The target, a DUF6876 domain-containing protein from Chryseobacterium: MNSNNRTSANDLYNVYLVPEELHGYKDGYEFTEGVYDITTYENCLWLFDLILDQKTDADPETQIWCLKRMKQDFFMLTCKNKEGRKCAEIKNVEACFYFDDLTIIKKGKLFCLPIEENIY

The starting antibody Fv, numbered sequentially along each chain: VH: QVQLVESGGGVVQPGRSLRLSCAASGFIFIAFNMHWVRQAPGKGLEWVAVMTANGGDTDYVDSVKGRFTISRDNSKNTLYLQMNRLRAEDTAVYYCARTVGLGLSPHIALILMRRDVWGQGTTVTVSS VL: DIQMTQSPSSLSASVGDRVTITCRASQGISKFLGWYQQKPGKAPKRLIYAASRLASGVPSRFSGSGSGTEFTLTISSVQPEDFVTYYCLQVYSSRLTFGGGTKVEIK

Predicted starting complex, target first:
């Protein structure tokens, strides 16, 4: 199999047009429908556990979490605020994940996709 | 939150017409393929018609072509099935269903298959 | 149209048995297959989507496998509430087609 450019997980278009069900996760955190779609298919709850382990909730600012494939099954996970200030970086994350990258927006206890950010 | 609710079923004589409605809430139709599916008493499930996402192309099972017309009113977020010249064999529970079209990349379409939704059905009985 | 051949049309099992139901597509449909359960008088309830993904709230005794043309629904240990009818559905085409159904009966 040749896996050139598996695209971004964020290419989910035009189906996230109105607020839908929020799905509960641990400690009062919630997933939007888009995050739940990806999490369920990719079995990637480990990603959100890794994010929560960084303990970045002291400031309620919006966080932009990016998972990006570096080589094969190894990824880098980074967090920045909207001004570009880095709040976390985790290298050498080994994972079975189809896409080359995924961006998750964290707004307090809500995880959403970028396309969903202004719906909730 | 996402819900499909069918209505308009009833008992009618052969040759008459009925219009079924499927009211959608929690989403907007244009992004999805919308279908009618039916199940005759004691029988399996049979696909009847589709109106596809974006362009609204329509297609029908052969047994209803020329008699049934699928349509939608986007302002009311409602799908319709106009059923003309009804026959006894059209007797069934009619379900409205939502699917995501294959026009997306295959892997994304598989992820979004989780979002396929069915209504609870409305009963049409065609009887003398 | 894509023909979906489901087998068997019926089977008998005791509580605790492993049950296997198969569907064969007349052409490749990748993983665009769902498995549905239908209790009498009720709308179909989805068990499996994308050939192998468990739908929300569905017990882990249900599993699906396959890709292309051959697909299997497995119930690892049949419970009293599982003695109902099962259907496969391909959604590869906008013209949906269903398997003929499998009635699972108590022995």
């Amino acid at each position: 199999m040749n896996s050139n450019n598996r695209t971004s997980a964020n290419d989910l278009y035009n189906v996230y047009l109105v607020p839908e069900e929020l799905h509960g996760y641990k400690d009062g955190y919630e997933f939007t429908e888009g995050v739940y779609d990806i999490t369920t298919y990719e079995n990637c709850l480990w990603l959100f556990d890794l994010i929560l382990d960084q303990k970045t909730d002291a400031d309620p600012e919006t966080q932009i979490w990016c998972l990006k494939r570096m080589k094969q099954d190894f990824f880098m996970l980074t967090c920045k605020n909207k001004e570009g200030r880095k709040c976390a970086e985790i290298k050498n994350v080994e994972a079975c994940f189809y896409f080359d990258d995924l961006t998750i927006i964290k707004k307090g206890k809500l995880f959403c996709l970028p396309i969903e950010e202004n719906i909730y | 939150q996402v819900q499909l609710v069918e209505s308009g079923g009833g008992v009618v004589q052969p040759g008459r017409s009925l219009r079924l409605s499927c009211a959608a809430s929690g989403f907007i139709f244009i992004a999805f393929n919308m279908h009618w599916v039916r199940q005759a008493p004691g029988k399996g499930l049979e696909w009847v018609a589709v109106m596809t996402a974006n362009g609204g192309d329509t297609d029908y099972v052969d047994s209803v072509k020329g008699r049934f017309t699928i349509s939608r009113d986007n302002s009311k977020n409602t799908l319709y099935l106009q059923m003309n010249r009804l026959r006894a064999e059209d007797t069934a529970v009619y379900y409205c269903a939502r699917t995501v079209g294959l026009g997306l990349s295959p892997h994304i379409a598989l992820i979004l298959m989780r979002r396929d939704v069915w209504g609870q059905g409305t009963t049409v009985t065609v009887s003398s | 149209d894509i023909q979906m051949t489901q087998s068997p049309s019926s089977l008998s099992a005791s509580v605790g048995d492993r049950v296997t139901i198969t569907c064969r597509a007349s052409q490749g449909i990748s993983k665009f297959l769902g498995w549905y359960q239908q209790k009498p008088g009720k709308a179909p309830k989805r068990l499996i989507y994308a050939a192998s993904r468990l739908a929300s709230g569905v017990p882990s005794r249900f599993s699906g496998s396959g890709s292309g043309t051959e697909f299997t629904l497995t119930i690892s240990s049949v419970q009293p509430e599982d003695f109902v009818t099962y259907y496969c559905l391909q959604v590869y085409s906008s013209r949906l087609t269903f398997g003929g159904g499998t009635k699972v009966e108590i022995k």

The site on the target combined a helical stretch from Glu33 to Glu42 with loop residues between Thr7 and Glu20 and the aromatic pair Tyr98 and Phe99. It offered both acidic and nonpolar surface. In the starting model, CDR-H3 covered most of it, CDR-H1 lay against the target's Val15, Leu17 and Val18, and CDR-L2 reached its Tyr41. All structures and outcomes here came from computational prediction, and none was tested experimentally. Each design was compared with the parent sequence, meaning the best one up to that point.

Heavy F32Y was predicted to be advantageous. This CDR-H1 ring rested on the target's Val15 before and after, and heavy Arg115 now touched that valine too. The added hydroxyl made no evident bond to the target, so its benefit may have been indirect. The replacement entered the parent sequence.

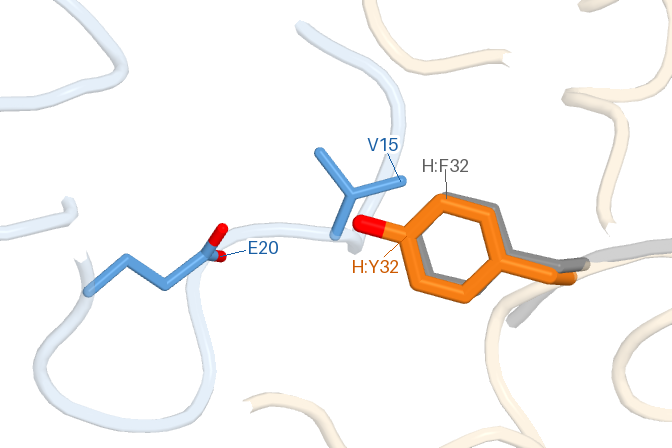
Heavy F32Y near target Val15 and Glu20, with the old side chain gray, the new one orange and target residues blue. Throughout, dashed lines are the polar contacts of just the one model drawn; the text counts only contacts that most of the models share.

With heavy L112R, in CDR-H3, the modelled interface deteriorated sharply. Leucine had lain against the target's Tyr13 and Val15, whereas the arginine design could not be placed reliably. A long, charged side chain probably suited this nonpolar spot poorly, despite the acids nearby. Leucine stayed.

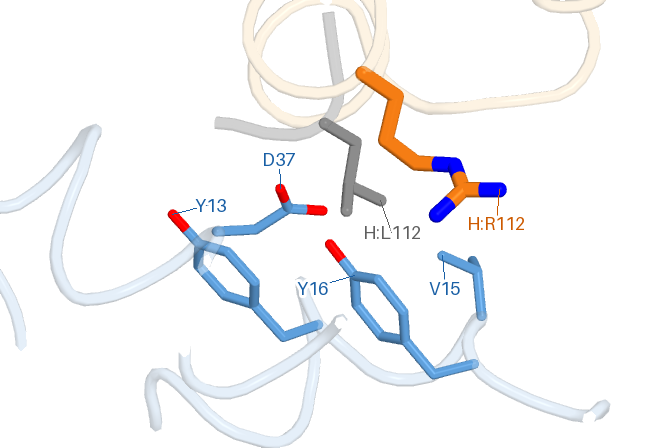
Heavy L112R with target Tyr13, Val15, Tyr16 and Asp37.

Heavy N33D with light R53F/S93D raised predicted affinity. In CDR-L2, Arg53 had leaned on the target's Tyr41 and hydrogen-bonded to its backbone. Phenylalanine gave up the bond but kept the packing, a reasonable pairing of aromatic rings. The other two positions had no persistent target contact before or after. All three replacements were carried forward, with their separate contributions unknown.

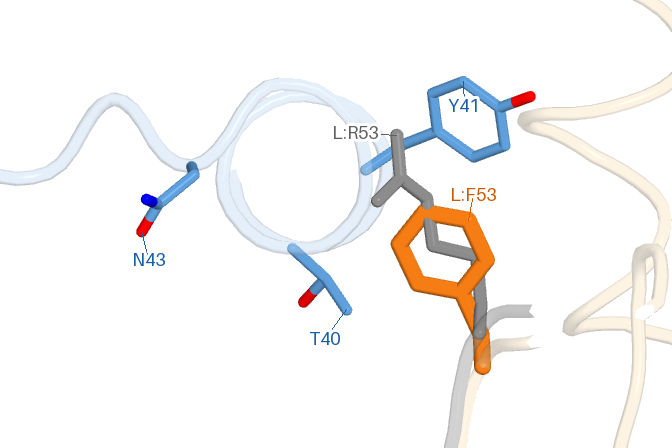
Light R53F beside target Thr40, Tyr41 and Asn43.

Heavy I108L/R114F with light Y49F was predicted to be severely damaging, and gave no dependable pose. In CDR-H3, Ile108 had nestled against the target's Asp11, Leu12 and Phe99, while Arg114 had formed salt bridges with its Glu33 and Asp37 and lain along Tyr36. Light Tyr49, in the framework, had only grazed target Thr40. Losing the positive charge was a plausible cause, though it was not isolated. The design was dropped.

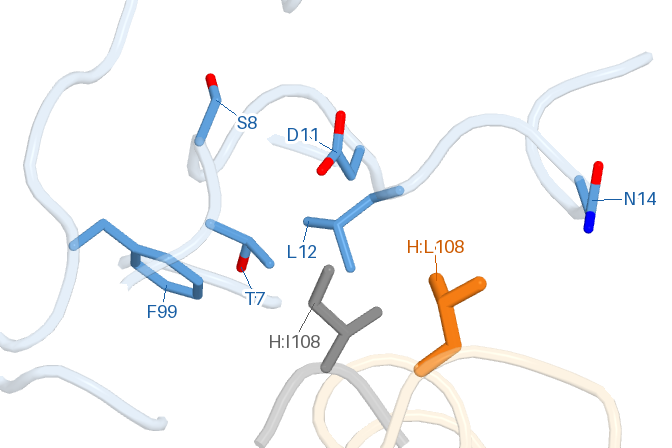
Heavy I108L, laid onto the parent's pose, among target Thr7, Ser8, Asp11, Leu12, Asn14 and Phe99.

Predicted affinity was much lower for heavy A31H/I108Y/R114N, which could not be positioned with confidence. Ala31 in CDR-H1 had only brushed the target's Asn14 and Leu17. Tyrosine added bulk where Ile108 had fitted, and neutral asparagine could not reproduce the salt bridges of Arg114. Any of the three could have contributed, and none was kept.

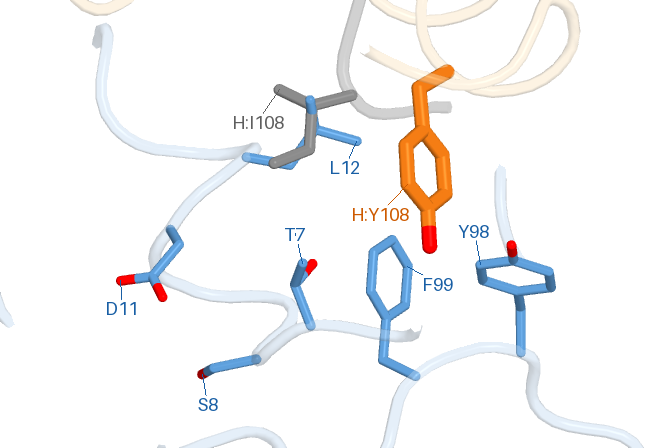
Heavy I108Y with target Thr7, Ser8, Asp11, Leu12, Tyr98 and Phe99.

For heavy F27P/H107G with light F53Y, the modelled interaction got far weaker and the pose became uncertain. His107 in CDR-H3 had sat among the target's Tyr41, Tyr98 and Phe99 and hydrogen-bonded to Glu42, roles that glycine could not fill. Heavy Phe27 had only skimmed target Val18, but proline may have reshaped CDR-H1, and the light replacement altered a ring touching Tyr41. These effects could not be separated, and the parent sequence stood.

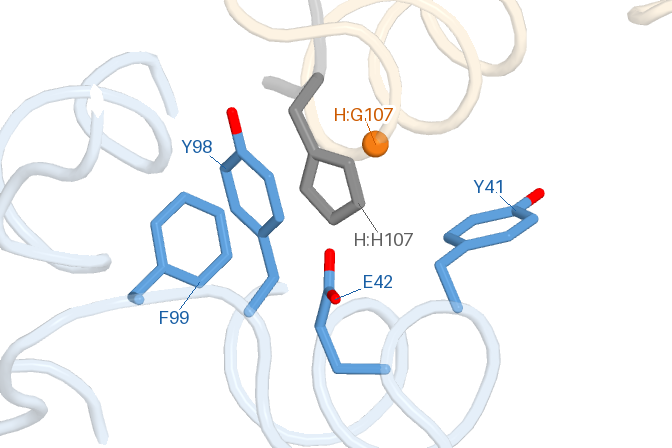
Heavy H107G facing target Tyr41, Glu42, Tyr98 and Phe99.

Heavy R114K/R115F made the modelled interface much worse, leaving no reliable placement. Both arginines had engaged the target's Glu33 and Asp37, and Arg115 had also paired with Glu20 and lain against Val15 and Tyr16. Lysine retained one charge but phenylalanine removed the other, which probably left the acidic patch poorly matched. Both arginines were retained.

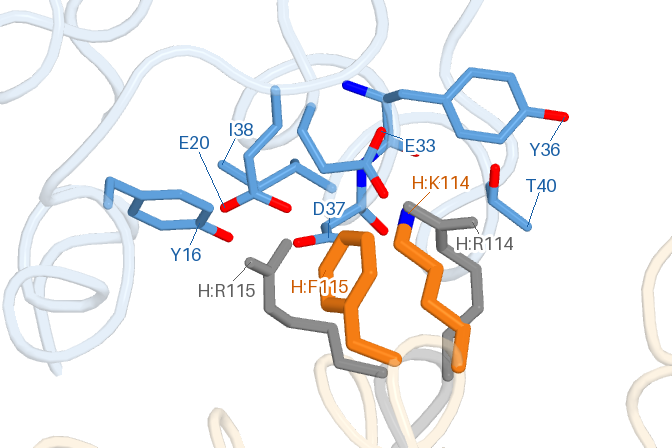
Heavy R114K/R115F, laid onto the parent's pose, near target Tyr16, Glu20, Glu33, Tyr36, Asp37 and Thr40.

Predicted affinity was higher with heavy F29L. Neither residue at this CDR-H1 position made lasting contact with the target, so the contacts did not explain the gain. Leucine might have altered how the loop sat on its framework. It joined the parent sequence.

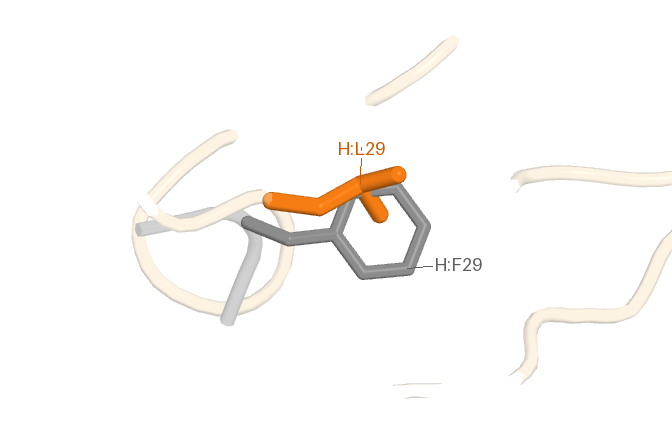
Heavy F29L, with no target residue close enough to be drawn.

Heavy R115K left the modelled interaction much weaker. Lysine preserved the salt bridge to the target's Glu20 and the contact with Val15, but lost Asp37 and Tyr16. Heavy Leu112 also left Asp37, and a new hydrogen bond from heavy Tyr32 to the Val15 backbone did not compensate. Charge alone seemed insufficient, perhaps because arginine's broad guanidinium group can span separate acids and lie against a ring. Lysine was rejected.

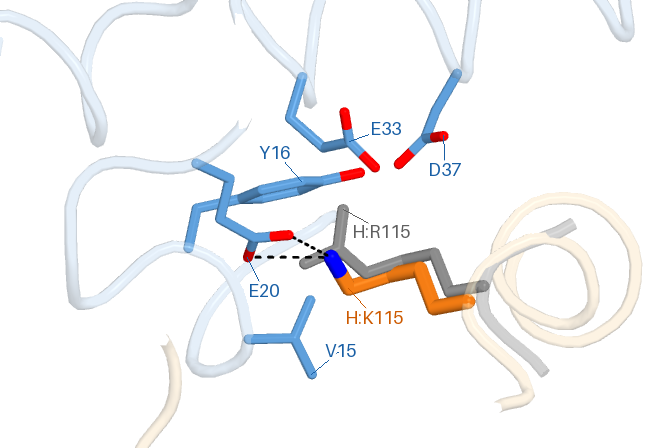
Heavy R115K with target Val15, Tyr16, Glu20, Glu33 and Asp37.

The reversion heavy Y32F was predicted to be strongly damaging. The ring still met the target's Val15, while heavy Arg115 gained a salt bridge to Glu33 and lost its contact with Tyr16. These shifts hardly explained so large an effect, but as with F32Y, they hinted that the hydroxyl influenced how the arginine sat. Tyrosine remained.

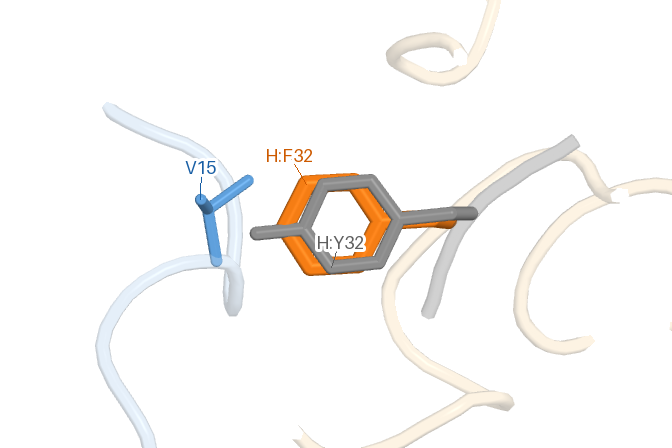
Heavy Y32F against target Val15.

The modelled interface improved with heavy I30T/S105D. Ser105 in CDR-H3 had made no sustained target contact, whereas aspartate, a longer side chain and a good acceptor, touched the target's Thr7 and hydrogen-bonded to it. Position 30 in CDR-H1 stayed out of steady contact, and heavy Leu112 lost its contact with Asp37. The new bond was a plausible source of the gain, but Asp105 was not tried alone. Both replacements passed into the parent sequence.

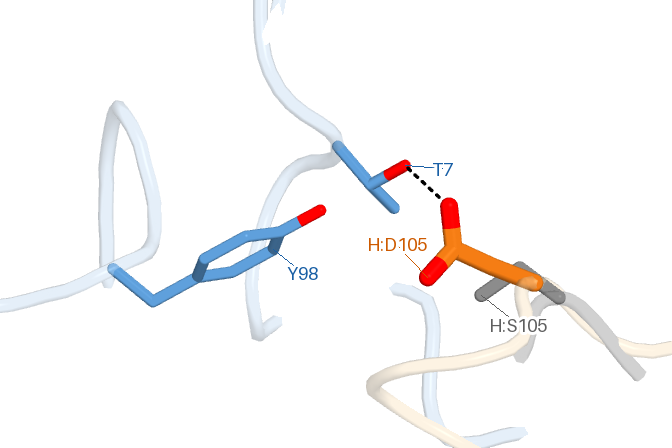
Heavy S105D near target Thr7 and Tyr98.

Heavy I111L/L112Y lowered predicted affinity greatly. Leu111 kept the isoleucine's contacts with the target's Asp37, Tyr41 and Phe99 and added Ile38. Tyr112 extended beyond Val15 to Leu12 and Tyr16, hydrogen-bonding to the Leu12 backbone, and heavy Ile108 reached Thr7. The added contacts did not account for the loss, though the altered shapes may have strained the fit of CDR-H3. The pair was discarded.

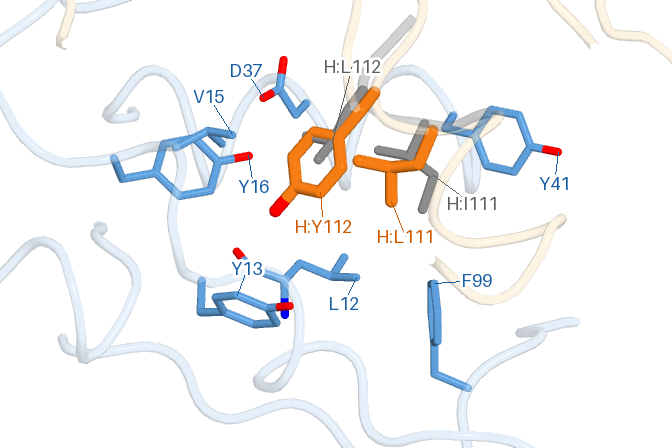
Heavy I111L/L112Y among target Leu12, Tyr13, Val15, Tyr16, Asp37, Tyr41 and Phe99.

Heavy L112F on its own was predicted to be highly damaging. Leucine had rested on the target's Val15, but with phenylalanine no trustworthy pose emerged. Together with the arginine and tyrosine designs, this suggested that larger side chains fitted poorly here, even when nonpolar. Leucine was kept.

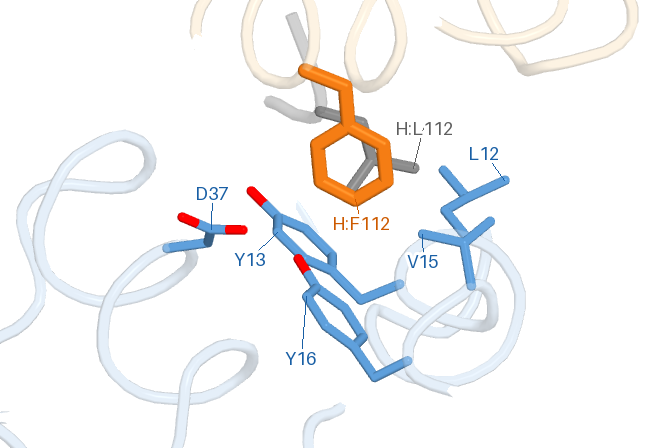
Heavy L112F with target Leu12, Tyr13, Val15, Tyr16 and Asp37.

With heavy I111T, the modelled interaction became far weaker. Threonine still touched the target's Tyr41 and picked up Ile38, but lost Phe99 and Asp37, the latter now contacted by heavy Leu112. The smaller, more polar side chain probably filled the space between the target's aromatic rings less well. Isoleucine stayed in place.

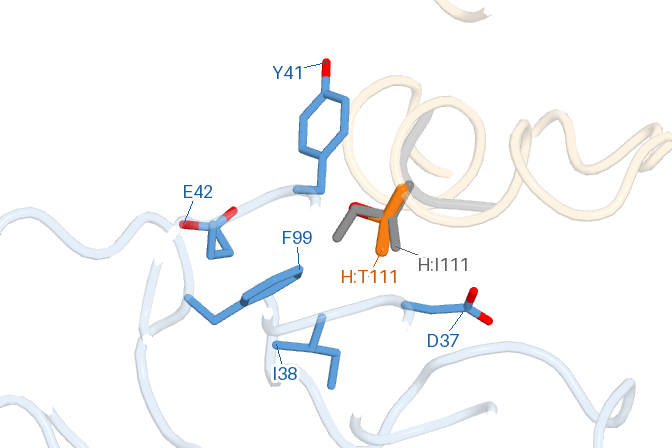
Heavy I111T beside target Asp37, Ile38, Tyr41, Glu42 and Phe99.

Predicted affinity fell steeply for heavy Y32F with light F53H. Histidine kept the contact with the target's Tyr41 and restored a hydrogen bond to its backbone, and Phe32 remained on Val15. Heavy Ile108, heavy Leu112 and light Ala50 gained contacts with target Thr7, Tyr16 and Tyr41, respectively, while heavy Ile28 lost Val18 and heavy Arg115 lost Val15. Y32F alone had already been very costly, so the histidine's own effect remained unclear. Neither was adopted.

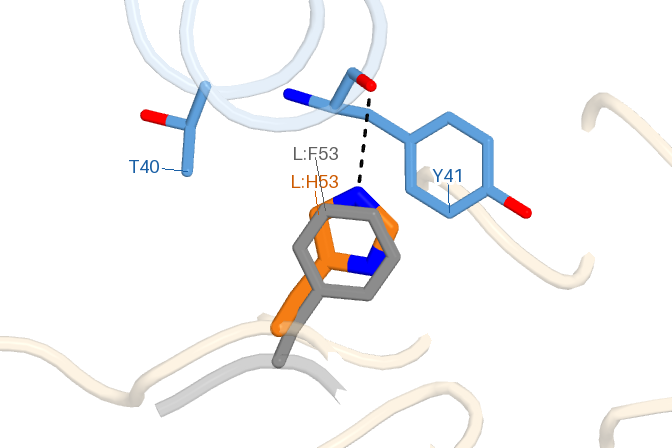
Light F53H next to target Thr40 and Tyr41.

The best design overall carried heavy F29L/I30T/F32Y/N33D/S105D and light R53F/S93D. Its interface was modelled with confidence, and its predicted affinity was far higher than at the start.

Its sequence: VH: QVQLVESGGGVVQPGRSLRLSCAASGFILTAYDMHWVRQAPGKGLEWVAVMTANGGDTDYVDSVKGRFTISRDNSKNTLYLQMNRLRAEDTAVYYCARTVGLGLDPHIALILMRRDVWGQGTTVTVSS VL: DIQMTQSPSSLSASVGDRVTITCRASQGISKFLGWYQQKPGKAPKRLIYAASFLASGVPSRFSGSGSGTEFTLTISSVQPEDFVTYYCLQVYDSRLTFGGGTKVEIK

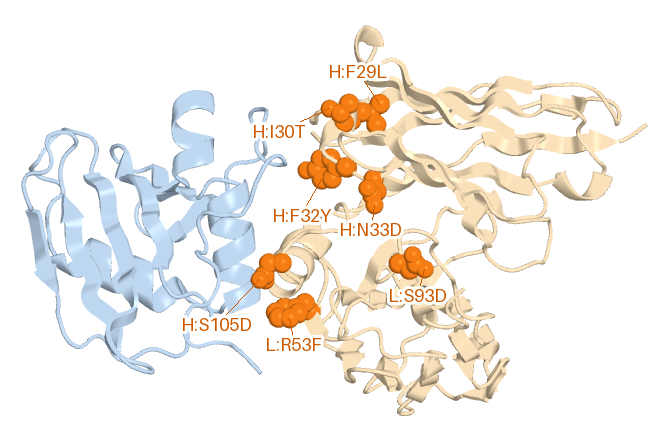
The final complex, with the target pale blue, the binder pale orange and side chains differing from the start as orange spheres.

For this target, the predictions favored a CDR-H3 that matched both the acidic and the nonpolar surface. Heavy Arg114 and Arg115 served the target's Glu20, Glu33 and Asp37. Even lysine fell short at 115, while the evidence for 114 came only from combined replacements. Heavy Ile108, Leu110, Ile111 and Leu112 supplied medium-sized aliphatic side chains against target Leu12, Val15, Tyr41 and Phe99, and heavy His107 offered a polar ring between the target's aromatics and Glu42. Of these, only 111 and 112 were changed singly.

Around that core, the predictions favored heavy Tyr32 on target Val15 and leucine at heavy 29, with heavy Ile28 covering target Leu17 and Val18. Heavy Asp105 at target Thr7 and light Phe53 on target Tyr41 were supported only as parts of combinations. The models argued against removing either arginine, enlarging heavy 112, making heavy 111 small and polar, or dropping the hydroxyl of heavy Tyr32.